Antibody design against a Campylobacter chemotaxis protein

A phenylalanine on one of the target's helices stood out at this site, an aromatic ring among mostly polar and charged neighbors. The target was a chemotaxis protein, possibly a single domain of it, from an unclassified Campylobacter, and the binder was an antibody Fv. All structures and binding effects here were computed from a model's assessment of the interface, and none was measured.

Target sequence: MDNNLLQQNDEHIVRALEKINSAIKNFIDMSKDEPKFKEYYIELTSIGQEIFKLHEKFHSEFKELGDCKEKFYGKCDKTTLA

Starting design: VH: QVQLVQSGAEVKKPGASVKVSCKASGYTFTSYHISWVRQAPGQGLEWMGVIYSDGSTDYAQKLQGRVTMTTDTSTSTAYMELRSLRSDDTAVYYCARVKPFRFDVWGQGTTVTVSS VL: DIQMTQSPSSLSASVGDRVTITCRASEDVVWAVSWYQQKPGKAPKLLIYAADYLQTGVPSRFSGSGSGTDFTLTISSLQPEDFATYYCQQSLDLYTFGQGTKLEIK

The two are predicted to dock like this:
């Protein structure tokens, strides 16, 4: 497994979460003058939360793989750890 | 082991500048941002600014114009320079690694004392 | 700027007590709140992030809750090592810390 691609994807997801938070903040500000924008930041928040959950799950599972006793060129098969 | 190690204590006179360093180890330095936070004696935490992994910055409005944050990616080191020091800049200065929704790793702190 | 107001500013409690500290944002921060513990002479330590996610290595007696403007840190059964100052932080629009809550032994 190419650890550079894993690091790149982690960075991409982190930056995406930052941009989503910025958009949520902007919709909150817009909703002060135009209440219909509240629906948009509620929905965008739900989407951001799902992306965050996936990112936390991926990071947790990949950390476990990195702790394997045997590594084969960046791969780790949990079924061979027993 | 992820670690942020800061430069030593500084004593300065009003009007001088101070530059605090924060050396990172144990992770890919360019993957995350560095934030700076200070704490005056007996007071709470005050966010100062962030330097992003791409070298851009955002500063607290109170400090805009007096603070400069930089990085040296070849040494994995972040720097915070505070100019035109006043006695109320006396504080412990921390660096912290920024992740989504959190500052997960902190430096040990650098005491800066400004006195005449 | 988003202001974060903690309550109470200080409290005394006994080992084994359930402790609740609150934080109110001046604007909707959705879920972008984290909590830190700080002991005298030490750097802050992350406890909770994204309102209710427990940082790795933090005891499960710590929990967070809330959304929008009202957030809570709870310690379900206070231990001797939990006497410290606690800070909330918003991270939706840059960063702002609450003023802190000092937790003392009774």
């Amino acid at each position: 497994m190419d650890n550079n691609l894993l690091q790149q994807n982690d960075e991409h997801i982190v930056r995406a979460l930052e941009k989503i938070n910025s958009a949520i903040k902007n919709f909150i500000d817009m909703s002060k003058d135009e209440p219909k924008f509240k629906e948009y930041y509620i929905e965008l928040t739900s989407i951001g939360q799902e992306i965050f959950k996936l990112h936390e799950k991926f990071h947790s599972e990949f950390k476990e793989l990195g702790d394997c006793k045997e590594k084969f060129y960046g791969k780790c098969d949990k079924t061979t750890l027993a | 082991q992820v670690q942020l190690v800061q430069s030593g204590a500084e004593v300065k006179k009003p009007g001088a500048s101070v530059k605090v360093s924060c050396k990172a180890s144990g992770y890919t330095f360019t993957s995350y941002h560095i934030s700076w936070v200070r704490q005056a004696p007996g007071q709470g935490l005050e966010w100062m600014g962030v330097i992003y992994s791409d070298g851009s910055t955002d500063y607290a409005q109170k400090l805009q114009g007096r603070v400069t944050m930089t990085t040296d990616t070849s040494t994995s080191t972040a720097y915070m320079e505070l100019r035109s020091l006043r006695s109320d800049d006396t504080a412990v200065y921390y660096c912290a690694r920024v992740k989504p929704f959190r500052f997960d790793v902190w430096g040990q702190g650098t005491t800066v004392t400004v006195s005449s | 700027d988003i202001q974060m107001t903690q309550s109470p500013s200080s409290l005394s409690a006994s080992v084994g007590d359930r402790v609740t500290i609150t934080c109110r944002a001046s604007e909707d921060v959705v879920w972008a709140v984290s909590w830190y513990q700080q002991k005298p002479g030490k750097a802050p330590k992350l406890l909770i992030y994204a309102a209710d996610y427990l940082q790795t290595g933090v005891p499960s007696r710590f929990s967070g809750s809330g959304s929008g403007t009202d957030f809570t840190l709870t310690i379900s059964s206070l231990q001797p090592e939990d006497f410290a100052t606690y800070y909330c932080q918003q991270s939706l629009d840059l960063y702002t810390f609450g003023q802190g809550t000092k937790l003392e032994i009774k």

HC and LC mark the antibody's heavy and light chains, each numbered sequentially, and residues without either label belong to the target. Each trial was built on and compared with the current lead, initially the starting design.

The first trial was LC Trp31Asn, in CDR-L1, where the tryptophan lay against Gly48, Gln49 and Phe52. It came out far behind in the prediction, with no reliable placement on the target. Glycine leaves room on a helix for a broad, flat ring, and a small amide probably could not cover that surface.

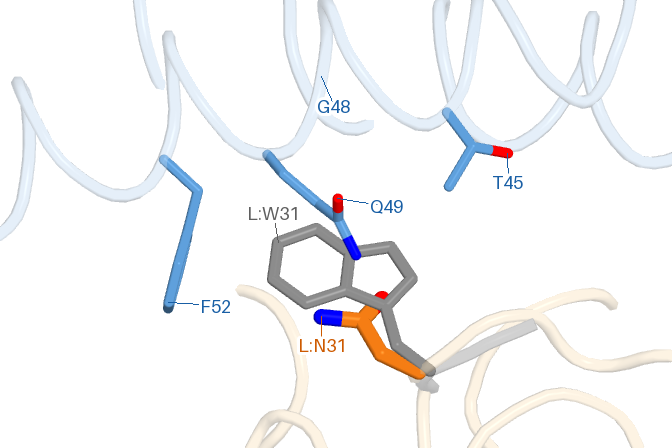
LC Trp31Asn overlaid on the earlier pose near Thr45, Gly48, Gln49 and Phe52, with the old side chain gray, the new one orange and target residues blue. Only one of the repeated predictions is pictured each time, with dashes for its possible hydrogen bonds; the discussion ignores those that don't recur across predictions.

LC Tyr49Trp replaced a framework tyrosine that touched Phe52 and Glu56 and hydrogen-bonded to the latter. The variant was a much poorer predicted binder, and its pose was uncertain. Tryptophan is aromatic too, but it lacks the hydroxyl and may have been too wide.

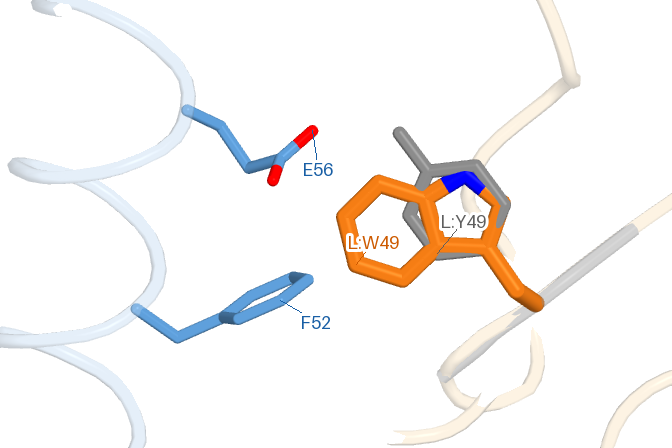
LC Tyr49Trp overlaid on the earlier pose beside Phe52 and Glu56.

LC Trp31Ile returned to the ring covering Gly48, Gln49 and Phe52. This was predicted to destabilize the complex severely, and no dependable pose emerged. Taken with the asparagine result, it suggested that the patch needed a broad ring more than simple hydrophobicity.

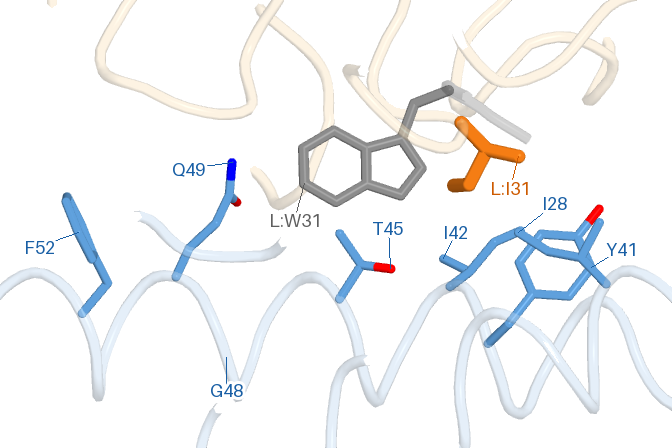
LC Trp31Ile with nearby target residues including Gly48, Gln49 and Phe52.

HC Ser31Asn altered a CDR-H1 serine that hydrogen-bonded to Gln7 and Glu11, rested against Glu11 and made a backbone hydrogen bond with Arg15. The replacement was expected to hurt, and the binding geometry was left unclear. Asparagine can also form hydrogen bonds, so its extra size may have been the obstacle.

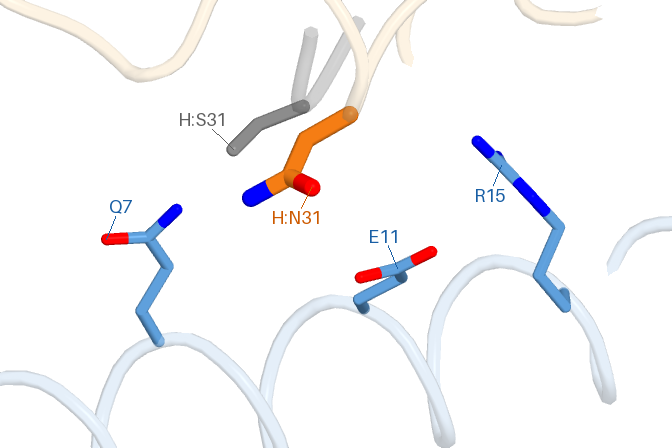
HC Ser31Asn near Gln7, Glu11 and Arg15.

In CDR-H3, HC Pro100Lys replaced a proline that sat against Val14. The prediction put it far behind, without a trustworthy pose. A flexible, charged side chain would plausibly suit this nonpolar contact poorly and give up proline's restraint on the loop.

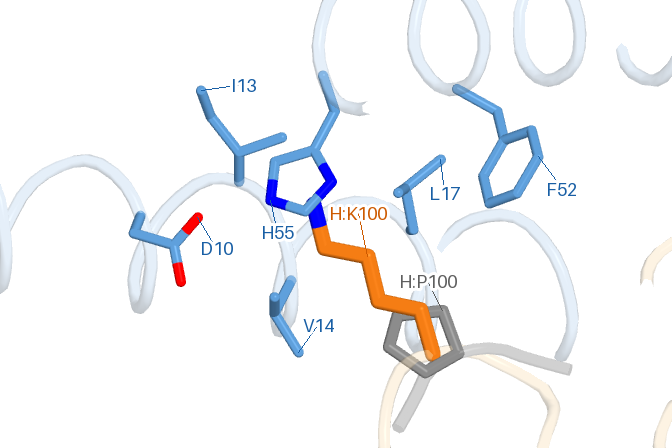
HC Pro100Lys overlaid on the earlier pose, with Val14, Leu17, Phe52 and His55 among its neighbors.

LC Tyr53Arg exchanged a CDR-L2 ring that leaned on Phe52. Predicted binding fell sharply, and the model could not place the antibody with confidence. Losing the ring contact was a likely cause, perhaps compounded by positive charge near the target's Lys53.

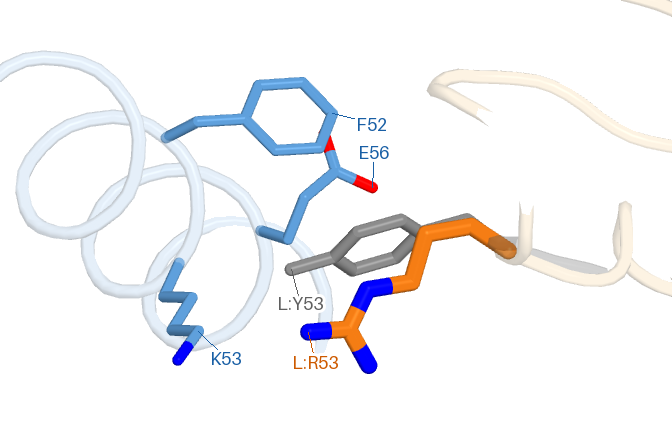
LC Tyr53Arg overlaid on the earlier pose near the target's Phe52, Lys53 and Glu56.

HC Ser31Asp revisited the serine bonded to Gln7, Glu11 and Arg15. It came out far behind in the prediction, again with no settled pose. Aspartate is about the size of asparagine, so repulsion from Glu11 could account for its larger penalty.

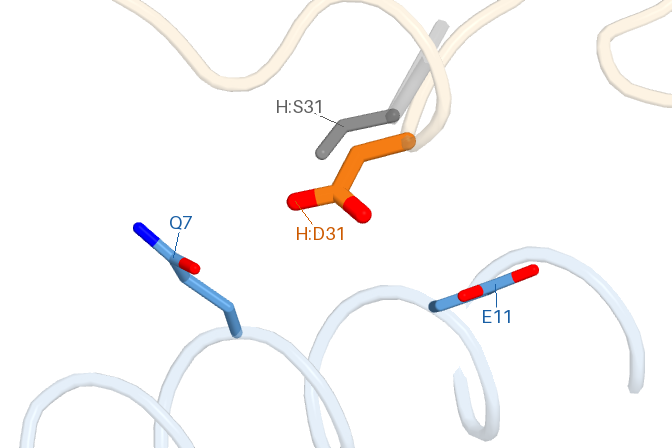
HC Ser31Asp beside Gln7 and Glu11.

LC Tyr49Asn put a short amide in place of the tyrosine spanning Phe52 and Glu56. This was expected to hurt badly and gave no credible pose. With both a larger and a smaller residue disfavored, the position seemed to need tyrosine's particular shape and reach.

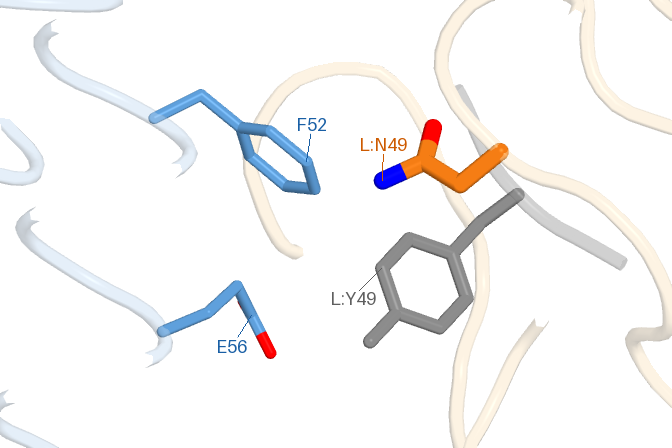
LC Tyr49Asn beside Phe52 and Glu56.

HC Ser53Phe + LC Trp31Ile replaced both a CDR-H2 serine hydrogen-bonded to Arg15 and the tryptophan over Gly48, Gln49 and Phe52. The pair was a poorer predicted binder than the current lead, though by less than LC Trp31Ile alone. Its pose was unreliable, so no contacts could explain the smaller loss.

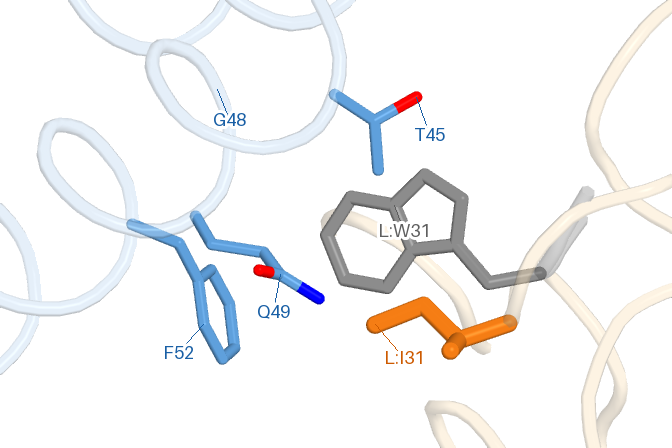
The LC Trp31Ile part of the pair, near Thr45, Gly48, Gln49 and Phe52.

LC Ala50Val enlarged a CDR-L2 residue in direct contact with Phe52. It was predicted to destabilize the complex greatly, leaving the placement in doubt. Two more methyl groups probably crowded a space that fitted alanine.

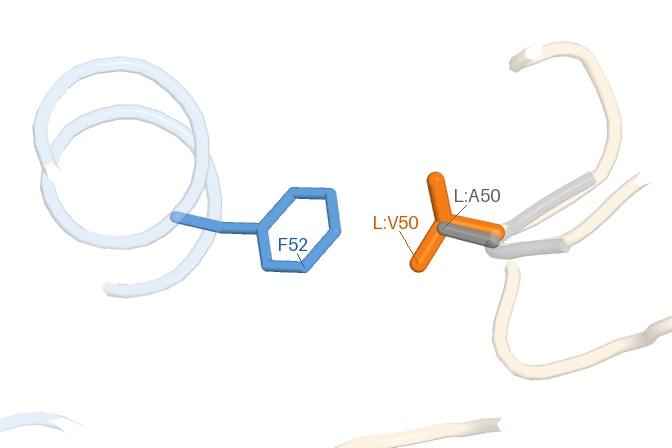
LC Ala50Val overlaid on the earlier pose next to Phe52.

HC Phe101Tyr added a hydroxyl to the CDR-H3 ring lying against Asn21 and Phe52. It came out ahead in the prediction and became the current lead. The tyrosine kept both contacts and hydrogen-bonded to Asn21, while LC Val30 gained a contact with Ile24. The gain likely came from giving the target's amide a partner while preserving the aromatic packing.

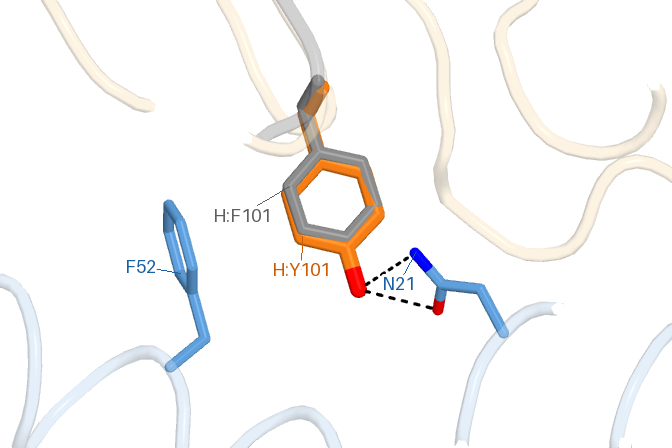
HC Phe101Tyr with Asn21 and Phe52.

LC Asp28Arg reversed the charge of a CDR-L1 residue that touched Ile28 and hydrogen-bonded to Tyr41. The result was a far poorer predicted binder. The arginine found no lasting contact with the target, and the links from HC Tyr32 to Asp10, HC Ser53 to Arg15 and LC Val30 to Ile24 disappeared. Such scattered losses suggested that the whole Fv sat less well.

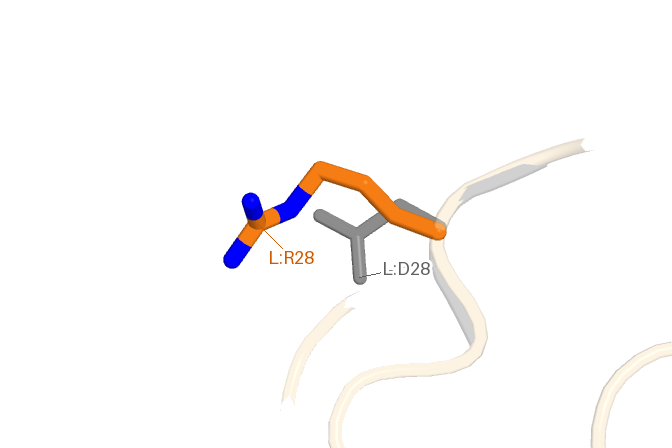
LC Asp28Arg with the old binder overlaid on the new pose and no target residue close enough to draw.

LC Trp31Phe + LC Tyr53His made two rings smaller, the first lying on Gly48, Gln49 and Phe52, the second by then on Phe52 and Glu56. Together they came out behind in the prediction. LC Phe31 touched Thr45 and Gln49 but missed Gly48 and Phe52, LC His53 kept only Phe52, and LC Val30 lost Ile24. Thinner coverage around Phe52 was a plausible cause, though neither replacement was tested alone.

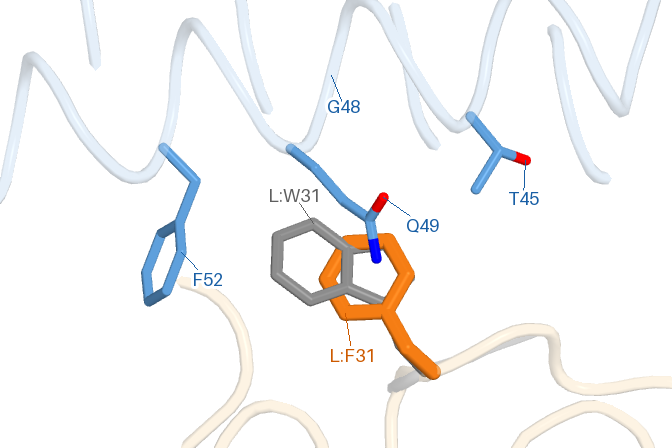
The LC Trp31Phe part of the pair, near Thr45, Gly48, Gln49 and Phe52.

HC Thr28Asn changed a CDR-H1 residue that only grazed Gln7. It was expected to help, and the variant took over as the current lead. HC Asn28 made a backbone-to-backbone hydrogen bond with Gly66. Since that bond did not involve the side chain, asparagine may have acted by letting the loop settle differently.

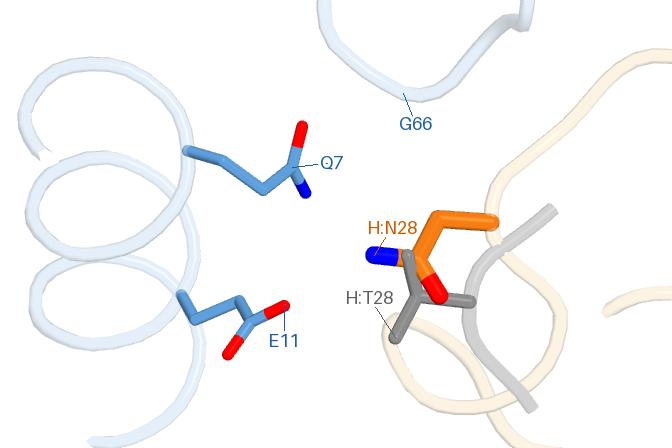
HC Thr28Asn near Gln7, Glu11 and Gly66.

HC His33Asp replaced a CDR-H1 histidine that rested on Glu18 and hydrogen-bonded to it. The replacement was predicted to stabilize the complex and was carried forward. The aspartate formed a salt bridge with Arg15, despite lying near the like-charged Glu18, and the pose shifted. HC Tyr32 gained contact with His59 and HC Pro100 with His55, while HC Ser53 took over from HC Ser31 in hydrogen-bonding to Glu11. HC Pro100 lost a contact with Leu17, and LC Asp28 its bond to Tyr41. The salt bridge and new seating together apparently outweighed those costs.

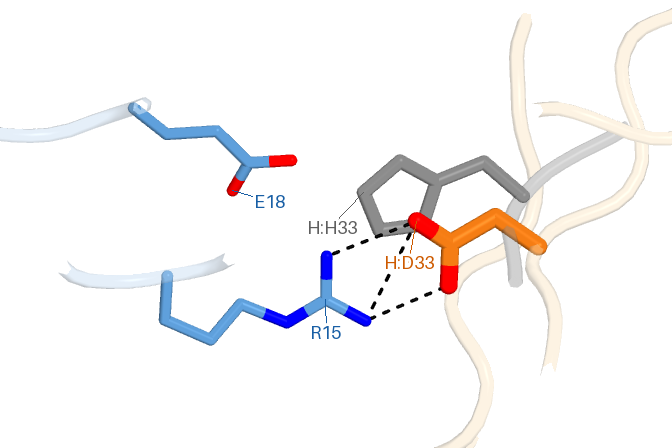
HC His33Asp with Arg15 and Glu18.

HC Lys99Arg + LC Val30Thr changed a CDR-H3 lysine salt-bridged to Glu64 and a CDR-L1 valine touching Ile24 and Thr45. The pair made a better predicted binder and became the current lead. HC Arg99 bridged to Glu56 instead, and both packed against and hydrogen-bonded to His59. LC Thr30 kept only Thr45, while LC Trp31 regained contact with Gly48. Arginine's flat, charged tip could suit adjacent acid and histidine residues, but the two replacements' contributions could not be separated.

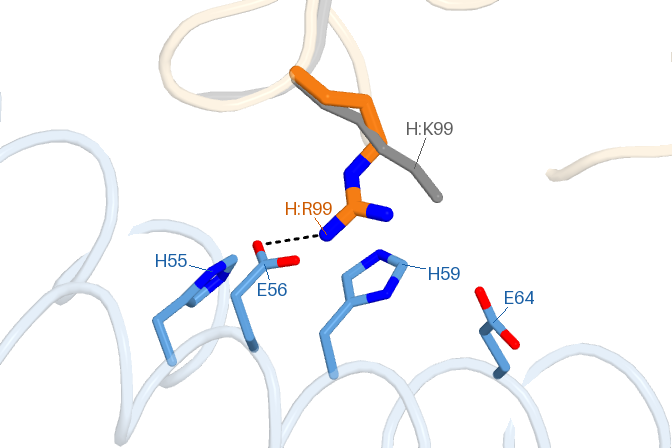
The HC Lys99Arg part of the pair, near His55, Glu56, His59 and Glu64.

HC Tyr101Thr replaced the ring that lay against Asn21 and Phe52 and hydrogen-bonded to Asn21. It fell far behind in the prediction, with no convincing pose, and was dropped. Threonine offers a hydroxyl but little reach. Since phenylalanine had supported a modelled complex here, the ring appeared essential and the hydroxyl a bonus.

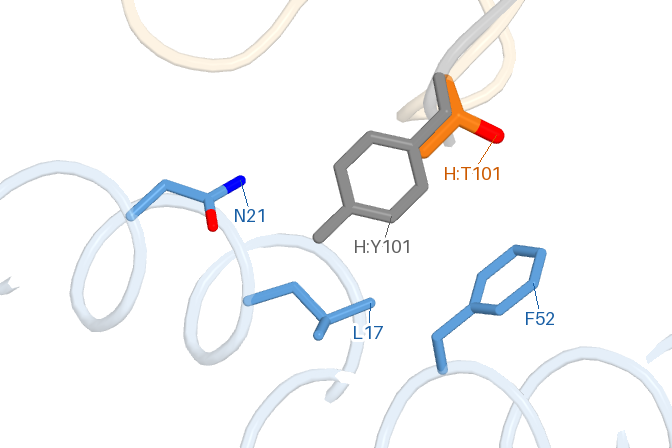
HC Tyr101Thr overlaid on the earlier pose near Leu17, Asn21 and Phe52.

The best design overall carried HC Thr28Asn + HC His33Asp + HC Lys99Arg + HC Phe101Tyr + LC Val30Thr. It was a far better predicted binder than the starting design, and its interface was modelled with confidence.

Final design: VH: QVQLVQSGAEVKKPGASVKVSCKASGYNFTSYDISWVRQAPGQGLEWMGVIYSDGSTDYAQKLQGRVTMTTDTSTSTAYMELRSLRSDDTAVYYCARVRPYRFDVWGQGTTVTVSS VL: DIQMTQSPSSLSASVGDRVTITCRASEDVTWAVSWYQQKPGKAPKLLIYAADYLQTGVPSRFSGSGSGTDFTLTISSLQPEDFATYYCQQSLDLYTFGQGTKLEIK

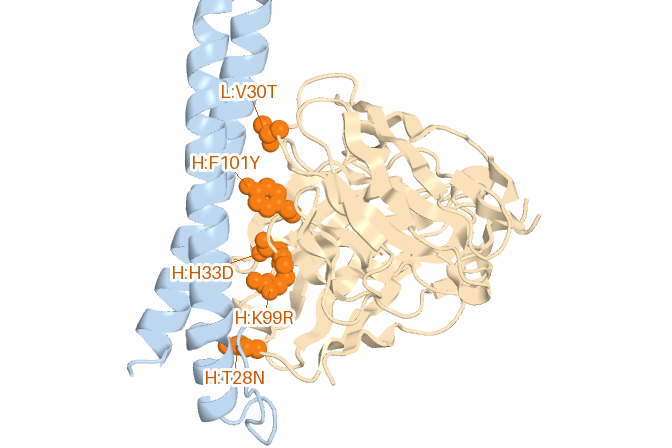
The final complex, with the target pale blue, the binder pale orange and side chains that differ from the start shown as orange spheres.

Above all, the predictions favored enclosing Phe52 closely, with tryptophan at LC 31, tyrosines at LC 49, LC 53 and HC 101, a small alanine at LC 50 and proline at HC 100. The tryptophan also covered Gly48 and Gln49, and HC Tyr101 supplied a hydroxyl for Asn21.

Around that core, they favored an acid at HC 33 facing Arg15 and a small serine at HC 31. Asparagine at HC 28 ended up hydrogen-bonded to Gln7 and Asp67 and resting against Asp67 and Phe72. Arginines at HC 99 and HC 102 paired with Glu56, although the former was tested only alongside LC Thr30 and the latter was never varied.

The predictions argued against shrinking or removing the rings around Phe52, adding bulk at LC 49 or LC 50, enlarging HC Ser31, especially with an acid, and placing long basic side chains at HC 100, LC 28 or LC 53. They favored keeping the aromatic core intact and refining the polar contacts around it.